A binder for this site on the DUF47 family protein from Pyrobaculum had to match a chemically mixed, mostly helical surface, where a small hydrophobic patch lay among asparagines and side chains of both charges.

Target sequence: MDVVTTLRYRFVRYCVNKAYAEMDLQGVPAEVVNVFDDVVNQIRDLERYFTSLESAVRVVRVDLPEKLKILRERDQALAKVFVKKMVEHCLELDEVANSKISEYLKELLSSF

Starting binder, a 92-residue helical miniprotein: SSEAEDIIEHLGDISEDEKALVRAIMELARRPNLSEEEKAAVRAFKQGVYGKNGKKVLREVLRLYKESGATDEQLLELLIKNKERIRAIAKQ

Predicted structure:
Amino acid sequence: MDVVTTLRYRFVRYCVNKAYAEMDLQGVPAEVVNVFDDVVNQIRDLERYFTSLESAVRVVRVDLPEKLKILRERDQALAKVFVKKMVEHCLELDEVANSKISEYLKELLSSF
Amino acid sequence: SSEAEDIIEHLGDISEDEKALVRAIMELARRPNLSEEEKAAVRAFKQGVYGKNGKKVLREVLRLYKESGATDEQLLELLIKNKERIRAIAKQ
């Protein structure tokens, strides 16, 4: 599978949902947890835009950071952990790791 | 719901009863007026089924559902009651 097809079928399943499952939310205020859930839902909706290499790059460089910044504004430490887990899971996919998208995912992580 | 189908696809190779349970829970979870307690229970369930022990979590919730005699409308109460058990299985 190429990287675009891999992200279309696996971004939510392997990157987002695995990261979500691993988050420790103990002690996080309910308001912040509700923002986190909402941001994760908005990120899941980005799956539909993995239709070409150009659109996949836009998701990773523009849309995904835009959603994650909403979370960062409320809880920077939580946002950093989630971004780290999500990016790490994405990079476990060979088609992602061996593509240009991997560079942009690493840029995303470093910016948080 | 689309999230129910995401969970079903994630788990793969689960029974029709398990699929139906996921769909019923996630339909209730889409309601706009969930209490904070209901939200927390749904979150524990979702984190459980997306995690490394997802099938074990779902199997236990199905067992509890069948044993309790709960209706679909009572599924969120079932998750609330068993939230810590769900978390414990998820961490195994």
């Amino acid at each position: 599978m190429d990287v675009v097809t891999t992200l279309r079928y696996r971004f939510v399943r392997y990157c987002v949902n695995k990261a979500y499952a691993e988050m420790d939310l103990q002690g996080v205020p309910a308001e912040v947890v509700n923002v986190f859930d909402d941001v994760v839902n908005q990120i899941r909706d980005l799956e539909r835009y993995f239709t070409s290499l150009e659109s996949a790059v836009r998701v990773v460089r523009v849309d995904l950071p835009e959603k994650l910044k909403i979370l960062r504004e409320r809880d920077q430490a939580l946002a950093k952990v989630f971004v780290k887990k999500m990016v790490e899971h994405c990079l476990e996919l060979d088609e992602v790791a061996n593509s240009k998208i991997s560079e942009y995912l690493k840029e995303l992580l470093s910016s948080f | 719901s689309s999230e129910a189908e995401d969970i079903i696809e994630h788990l793969g190779d689960i029974s029709e009863d398990e699929k139906a349970l996921v769909r019923a829970i996630m339909e209730l979870a889409r309601r706009p007026n969930l209490s904070e307690e209901e939200k927390a229970a749904v979150r524990a369930f979702k984190q459980g089924v997306y995690g490394k022990n997802g099938k074990k979590v779902l199997r236990e919730v199905l067992r509890l559902y069948k044993e309790s005699g709960a209706t679909d409308e009572q599924l969120l109460e079932l998750l609330i009651k068993n939230k810590e058990r769900i978390r414990a299985i998820a961490k195994q």

All structures and outcomes here were predicted by computer, and none was measured in an experiment.

At the start, binder helix 1 reached target R13 and R44, while helix 3 covered the patch of target Y20, A21, L25 and V33 and its polar rim. Below, residues not marked as the target's belong to the binder.

The first design made two swaps in helix 3, A41G/Y50N. A41 had no lasting contact with the target, and Y50 rested against target N17. Here the pair raised predicted binding and became the current lead. G41 stayed clear of the target and N50 still met target N17. A compact amide may have suited that polar neighbor, but neither swap was tested alone.

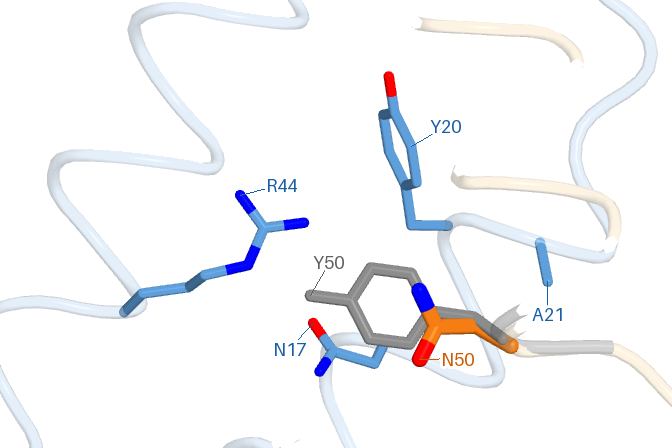
Y50N near target N17, Y20, A21 and R44, with the old side chain gray, the new one orange and target residues blue. Here and below, any dashes link polar atoms that lie close in one sampled model; the description keeps to bonds found in a majority of the models.

E3Q, in helix 1, replaced a glutamate that formed a salt bridge with target R44. With this swap, the target was predicted to find the binder a tighter partner, and it joined the current lead. Q3 lay against target R44 and hydrogen-bonded to target N41. An amide can both donate and accept hydrogen bonds, which perhaps outweighed the lost ion pair.

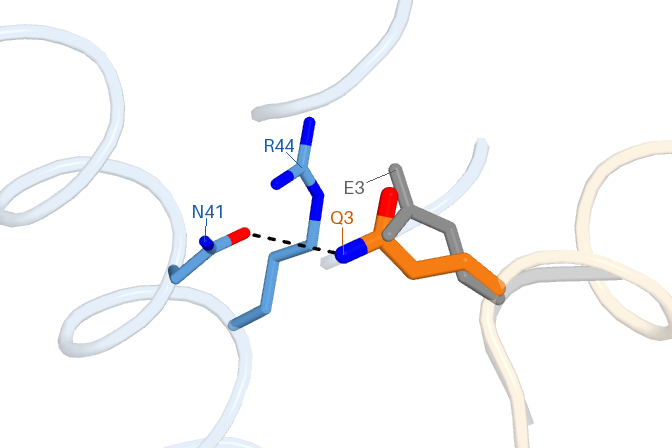
E3Q beside target N41 and R44.

N50Y/K83I restored the tyrosine beside target N17 and replaced a helix 5 lysine that had no stable target contact. Modelled engagement waned sharply, and both swaps were dropped. Y50 touched target N17 and Y20, but Q3 lost its packing against target R44, as did D6 against target R13. The ring may have shifted helix 1, though K83I could also have contributed.

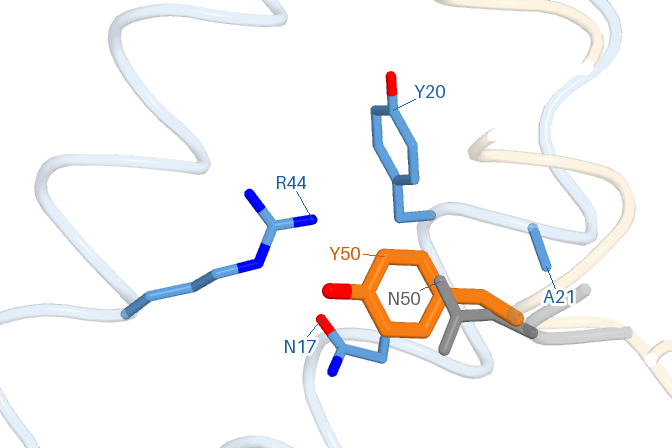
N50Y among target N17, Y20, A21 and R44.

E9V/K39E altered E9, which leaned on target R13 from helix 1, and K39, which grazed target N34 from helix 3. Here the swaps greatly lowered predicted binding and were discarded. No reliable bound arrangement emerged. Losing an acid near target R13 or adding one near target D37 might have upset the charge balance.

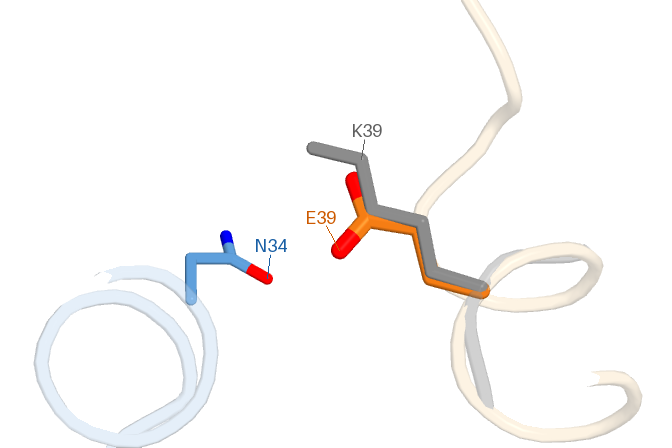
K39E beside target N34, overlaid on the earlier design's pose.

R43W replaced a helix 3 arginine that lay across target L25 and V33 and paired with target D37. The target was expected to find this a far looser partner, so R43 stayed. The complex could not be modelled with confidence, and the rigid indole may have fitted poorly where a flexible chain had lain.

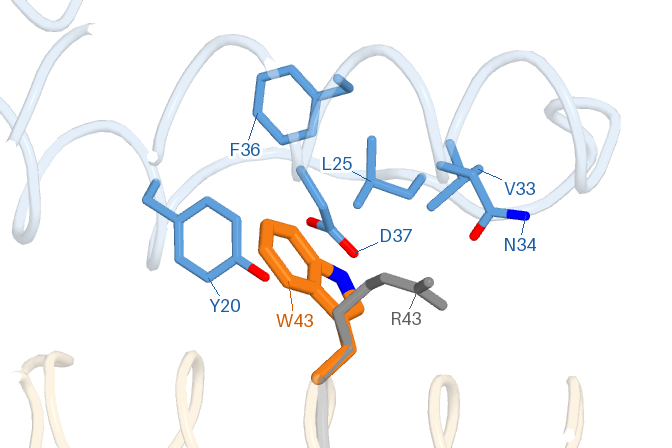
R43W near target L25, V33 and D37, superposed on the earlier design's pose.

K46R changed a helix 3 lysine that rested on target Y20, close to the like charge of target R44. Computed engagement fell steeply, and K46 was kept. With no dependable placement to inspect, one possibility was that the broader guanidinium group was harder to accommodate beside target R44.

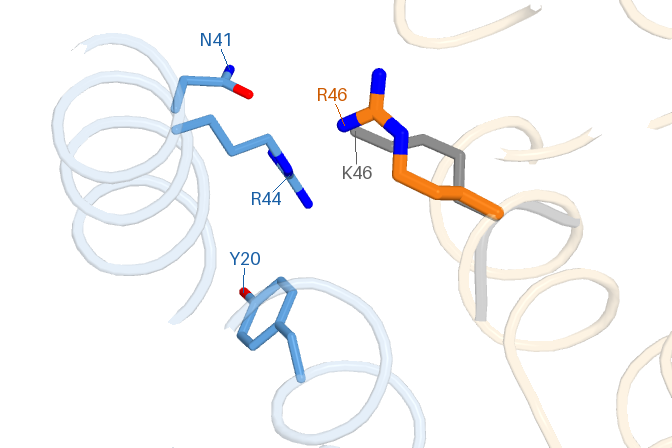
K46R with target Y20, N41 and R44.

N50D turned the amide against target N17 into an acid. Here the swap lowered predicted binding severely and was rejected. The binder's position became uncertain. Since the two side chains are almost the same size, the added charge or the lost hydrogen-bond donor was the likely cause.

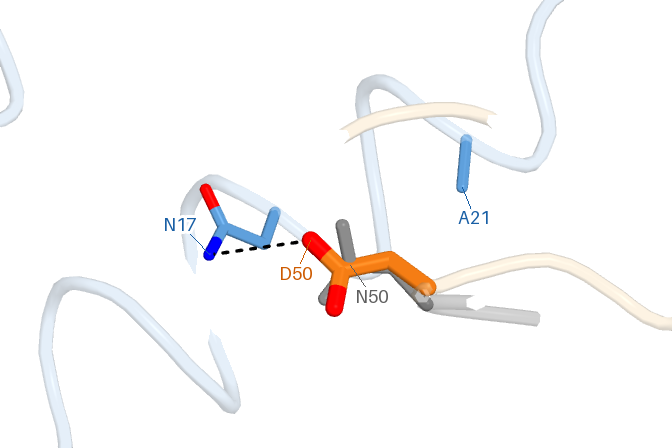
N50D beside target N17 and A21.

Q3F/Q47R changed both contact helices. Q3 had met target N41 and R44, while Q47 had hydrogen-bonded to the backbone of target Y20 and M23 and nestled against target Y20 and A21. The target was predicted to hold this variant much more loosely, and the current lead stood. F3 touched target N17 and R44 without the hydrogen bond to target N41. R47 kept the backbone bonds and reached target L25, which R43 left while gaining a bond to target N34. Either the lost amide at position 3 or this rearrangement could have been responsible.

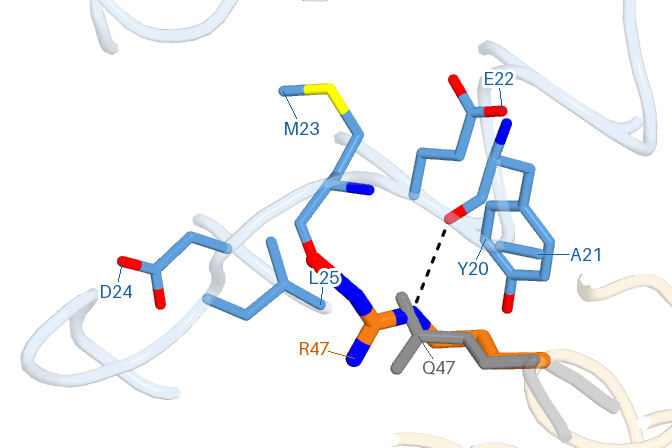
Q47R against target Y20, A21, M23 and L25.

R43V shortened the side chain that spanned target L25, V33 and D37. Predicted engagement persisted about unchanged, and the current lead kept its arginine. V43 contacted target V33 and D37, and K46 took over the salt bridge to target D37. Q3 gained a hydrogen bond to target R44, and K39 settled against target N34 as E36 lost its bond there. These adjustments probably compensated for the missing arginine.

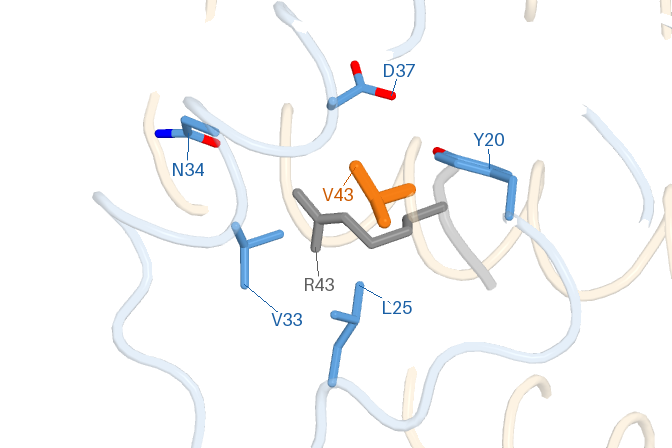
R43V among target L25, V33, N34 and D37.

R43K kept the positive charge that faced target D37, on a different side chain. Here the swap cut predicted binding heavily and was not retained. No trustworthy complex resulted. Charge alone was apparently insufficient, perhaps because lysine offered neither arginine's reach and hydrogen bonding nor valine's compact packing.

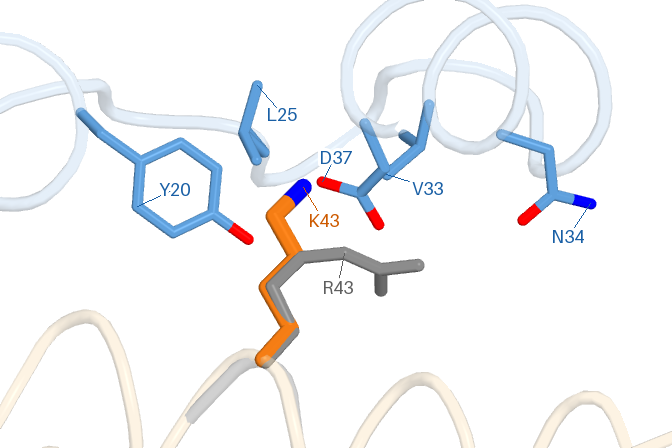
R43K near target L25, V33 and D37, overlaid on the earlier design's pose.

Q3R/N50D put charges in place of the amides at target N41 and R44 and at target N17, respectively. The target was expected to find this a much weaker partner, and both amides stayed. The bound arrangement was unresolved. N50D had already done comparable damage alone, so the effect of Q3R could not be read.

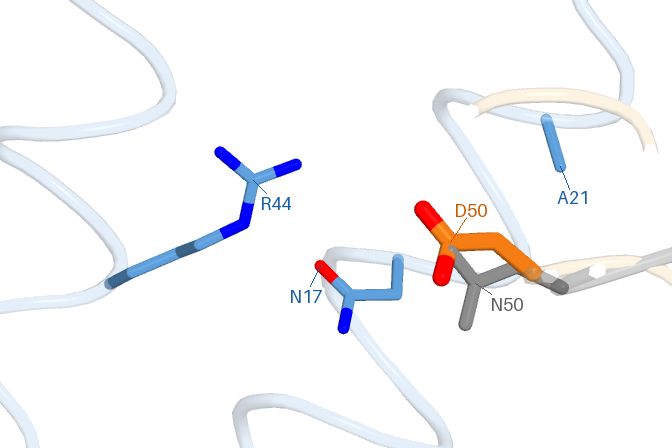
N50D with target N17, A21 and R44.

R43Y put a phenol ring where arginine had met target L25, V33 and D37. Modelled engagement waned drastically, leaving the current lead in place. As with tryptophan, no convincing complex formed, suggesting that this position had little tolerance for large aromatic rings.

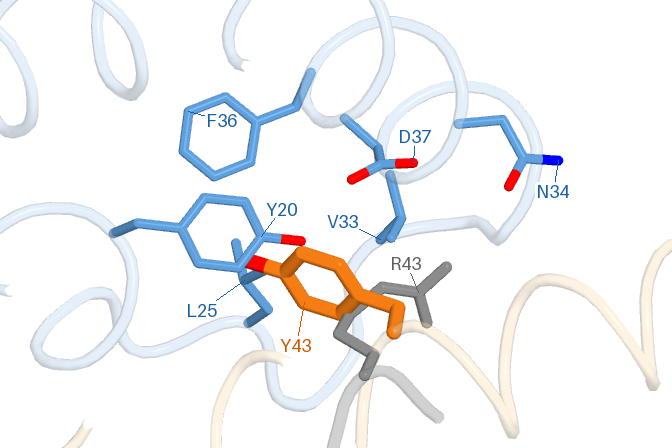
R43Y among target Y20, L25, V33 and D37.

H10M replaced a helix 1 histidine that only brushed target R13. Here the swap raised predicted binding and entered the current lead. M10 lay against both target R13 and Y14. Its flexible chain plausibly reached a surface that histidine had left largely unused.

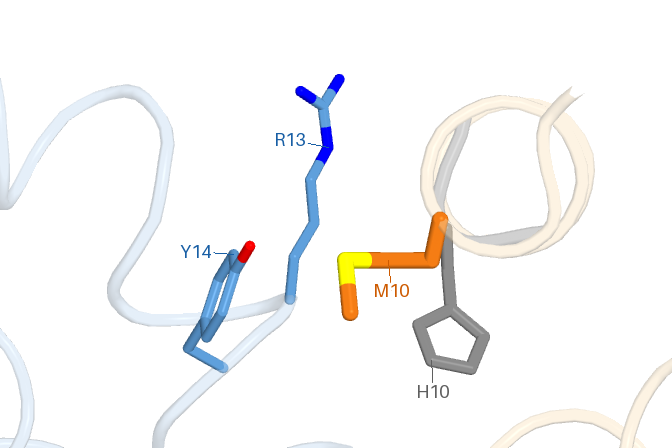
H10M beside target R13 and Y14.

D6E/N50Y lengthened D6, which touched and formed a salt bridge with target R13 near the like charge of target E47, and enlarged N50 beside target N17. The target was predicted to find this a looser partner, and neither swap was kept. E6 hydrogen-bonded to target N17, E9 took up the bridge to target R13, and Y50 touched target N17 and Y20. S1 lost its backbone hydrogen bond to target E47. A shift of helix 1 may have been the cost, but this design could not separate the swaps.

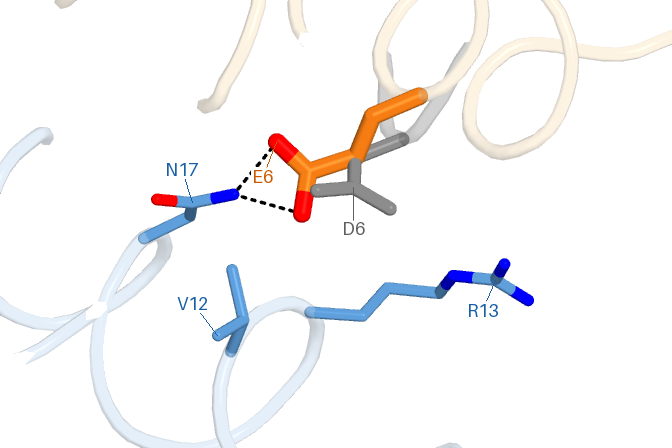
D6E with target V12, R13 and N17.

M10E put an acid where methionine had covered target R13 and Y14. Computed engagement held about level, and M10 remained. E10 formed a salt bridge with target R10 instead, which seemed to repay the lost packing.

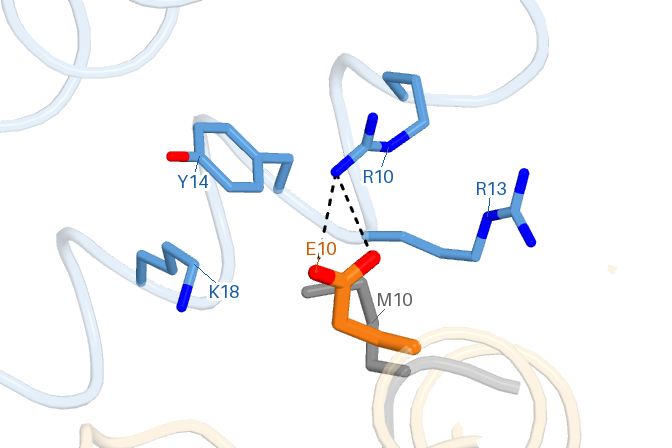
M10E among target R10, R13, Y14 and K18.

M10Y offered a ring in place of the same methionine at target R13 and Y14. Here the swap kept predicted binding roughly steady and was not carried forward. Y10 contacted only target Y14. Three quite different replacements for histidine had thus fared alike, suggesting that making a real contact mattered more than its type.

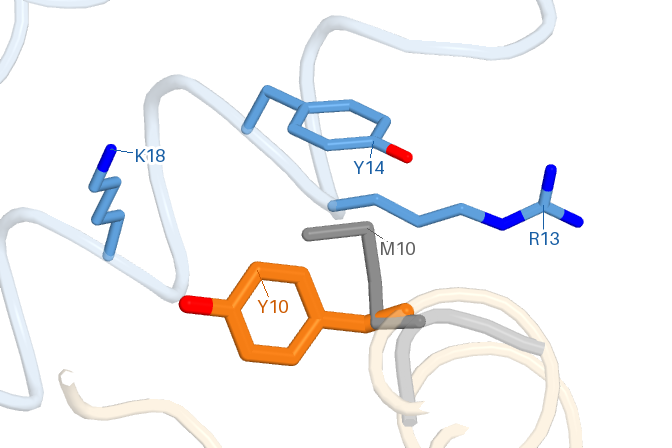
M10Y near target R13, Y14 and K18.

Q3D/Q47M replaced the glutamines that bonded to target N41 and to the backbone of target Y20 and M23. The target was expected to grip this variant far more weakly, so both glutamines stayed. D3 scarcely reached target R44. M47 lay against target Y20, A21, M23 and L25 without hydrogen bonds, while R43 left target L25 and K46 left target Y20. Hydrophobic contact apparently could not replace the polar bonds, though each swap's share was unknown.

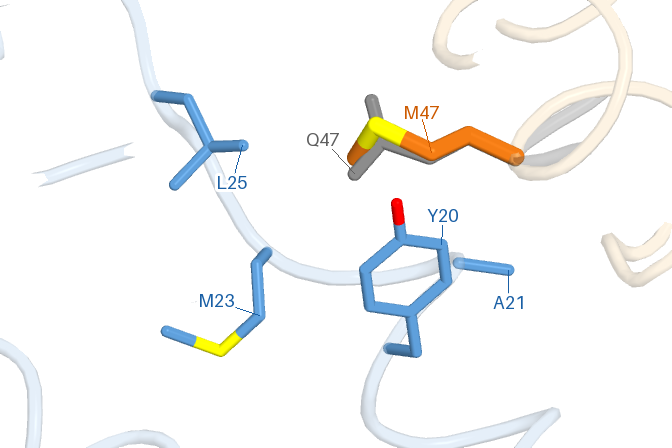
Q47M against target Y20, A21, M23 and L25.

D6E alone added a methylene to the aspartate paired with target R13. Predicted engagement waned, and D6 was retained. E6 still touched target R13 near target E47, and it bonded to target N17 and bridged to target R44, while E9 paired with target R13. However, the hydrogen bonds from S1 to target E47 and from Q3 to target N41 disappeared. The longer acid probably gained its partners by unsettling the start of helix 1.

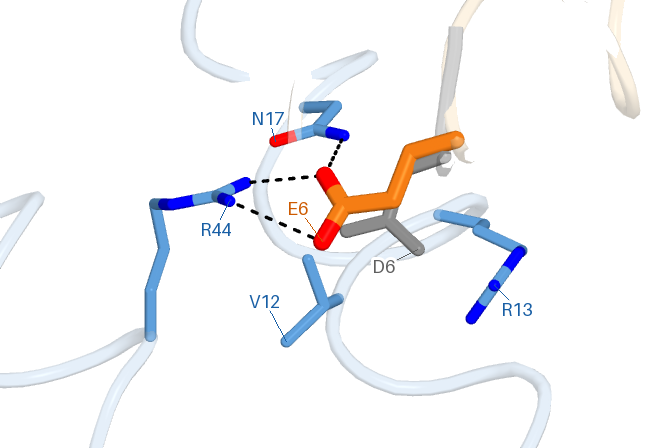
D6E among target V12, R13, N17 and R44.

The best design carried E3Q/H10M/A41G/Y50N. It had a confidently modelled interface and was predicted to bind far better than the starting binder.

Final sequence: SSQAEDIIEMLGDISEDEKALVRAIMELARRPNLSEEEKAGVRAFKQGVNGKNGKKVLREVLRLYKESGATDEQLLELLIKNKERIRAIAKQ

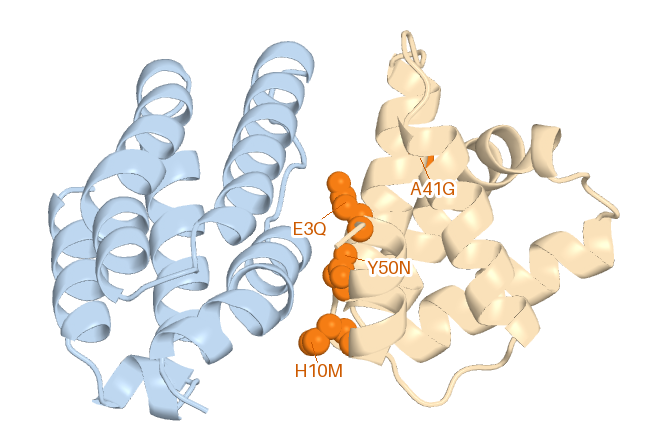
The final complex, with the target pale blue, the binder pale orange and side chains that differ from the start as orange spheres.

On helix 1, the predictions favored glutamine at position 3 for target N41 and R44, and a short acid at 6 for target R13, with S1 still bonded to target E47. Position 10 needed to reach target Y14 or R10, and methionine, tyrosine and glutamate served about equally.

On helix 3, they favored arginine at 43 across target L25, V33 and D37, with valine tolerated, lysine at 46 against target Y20, and a neutral amide at 50 beside target N17. Glutamine at 47 held the backbone of target Y20 and M23, although it was only ever changed alongside position 3. The predictions argued against glutamate at 6, lysine or large aromatics at 43, arginine at 46 and aspartate at 50. Several of these were conservative swaps, so similar size or charge alone was a poor guide to what this surface would accept.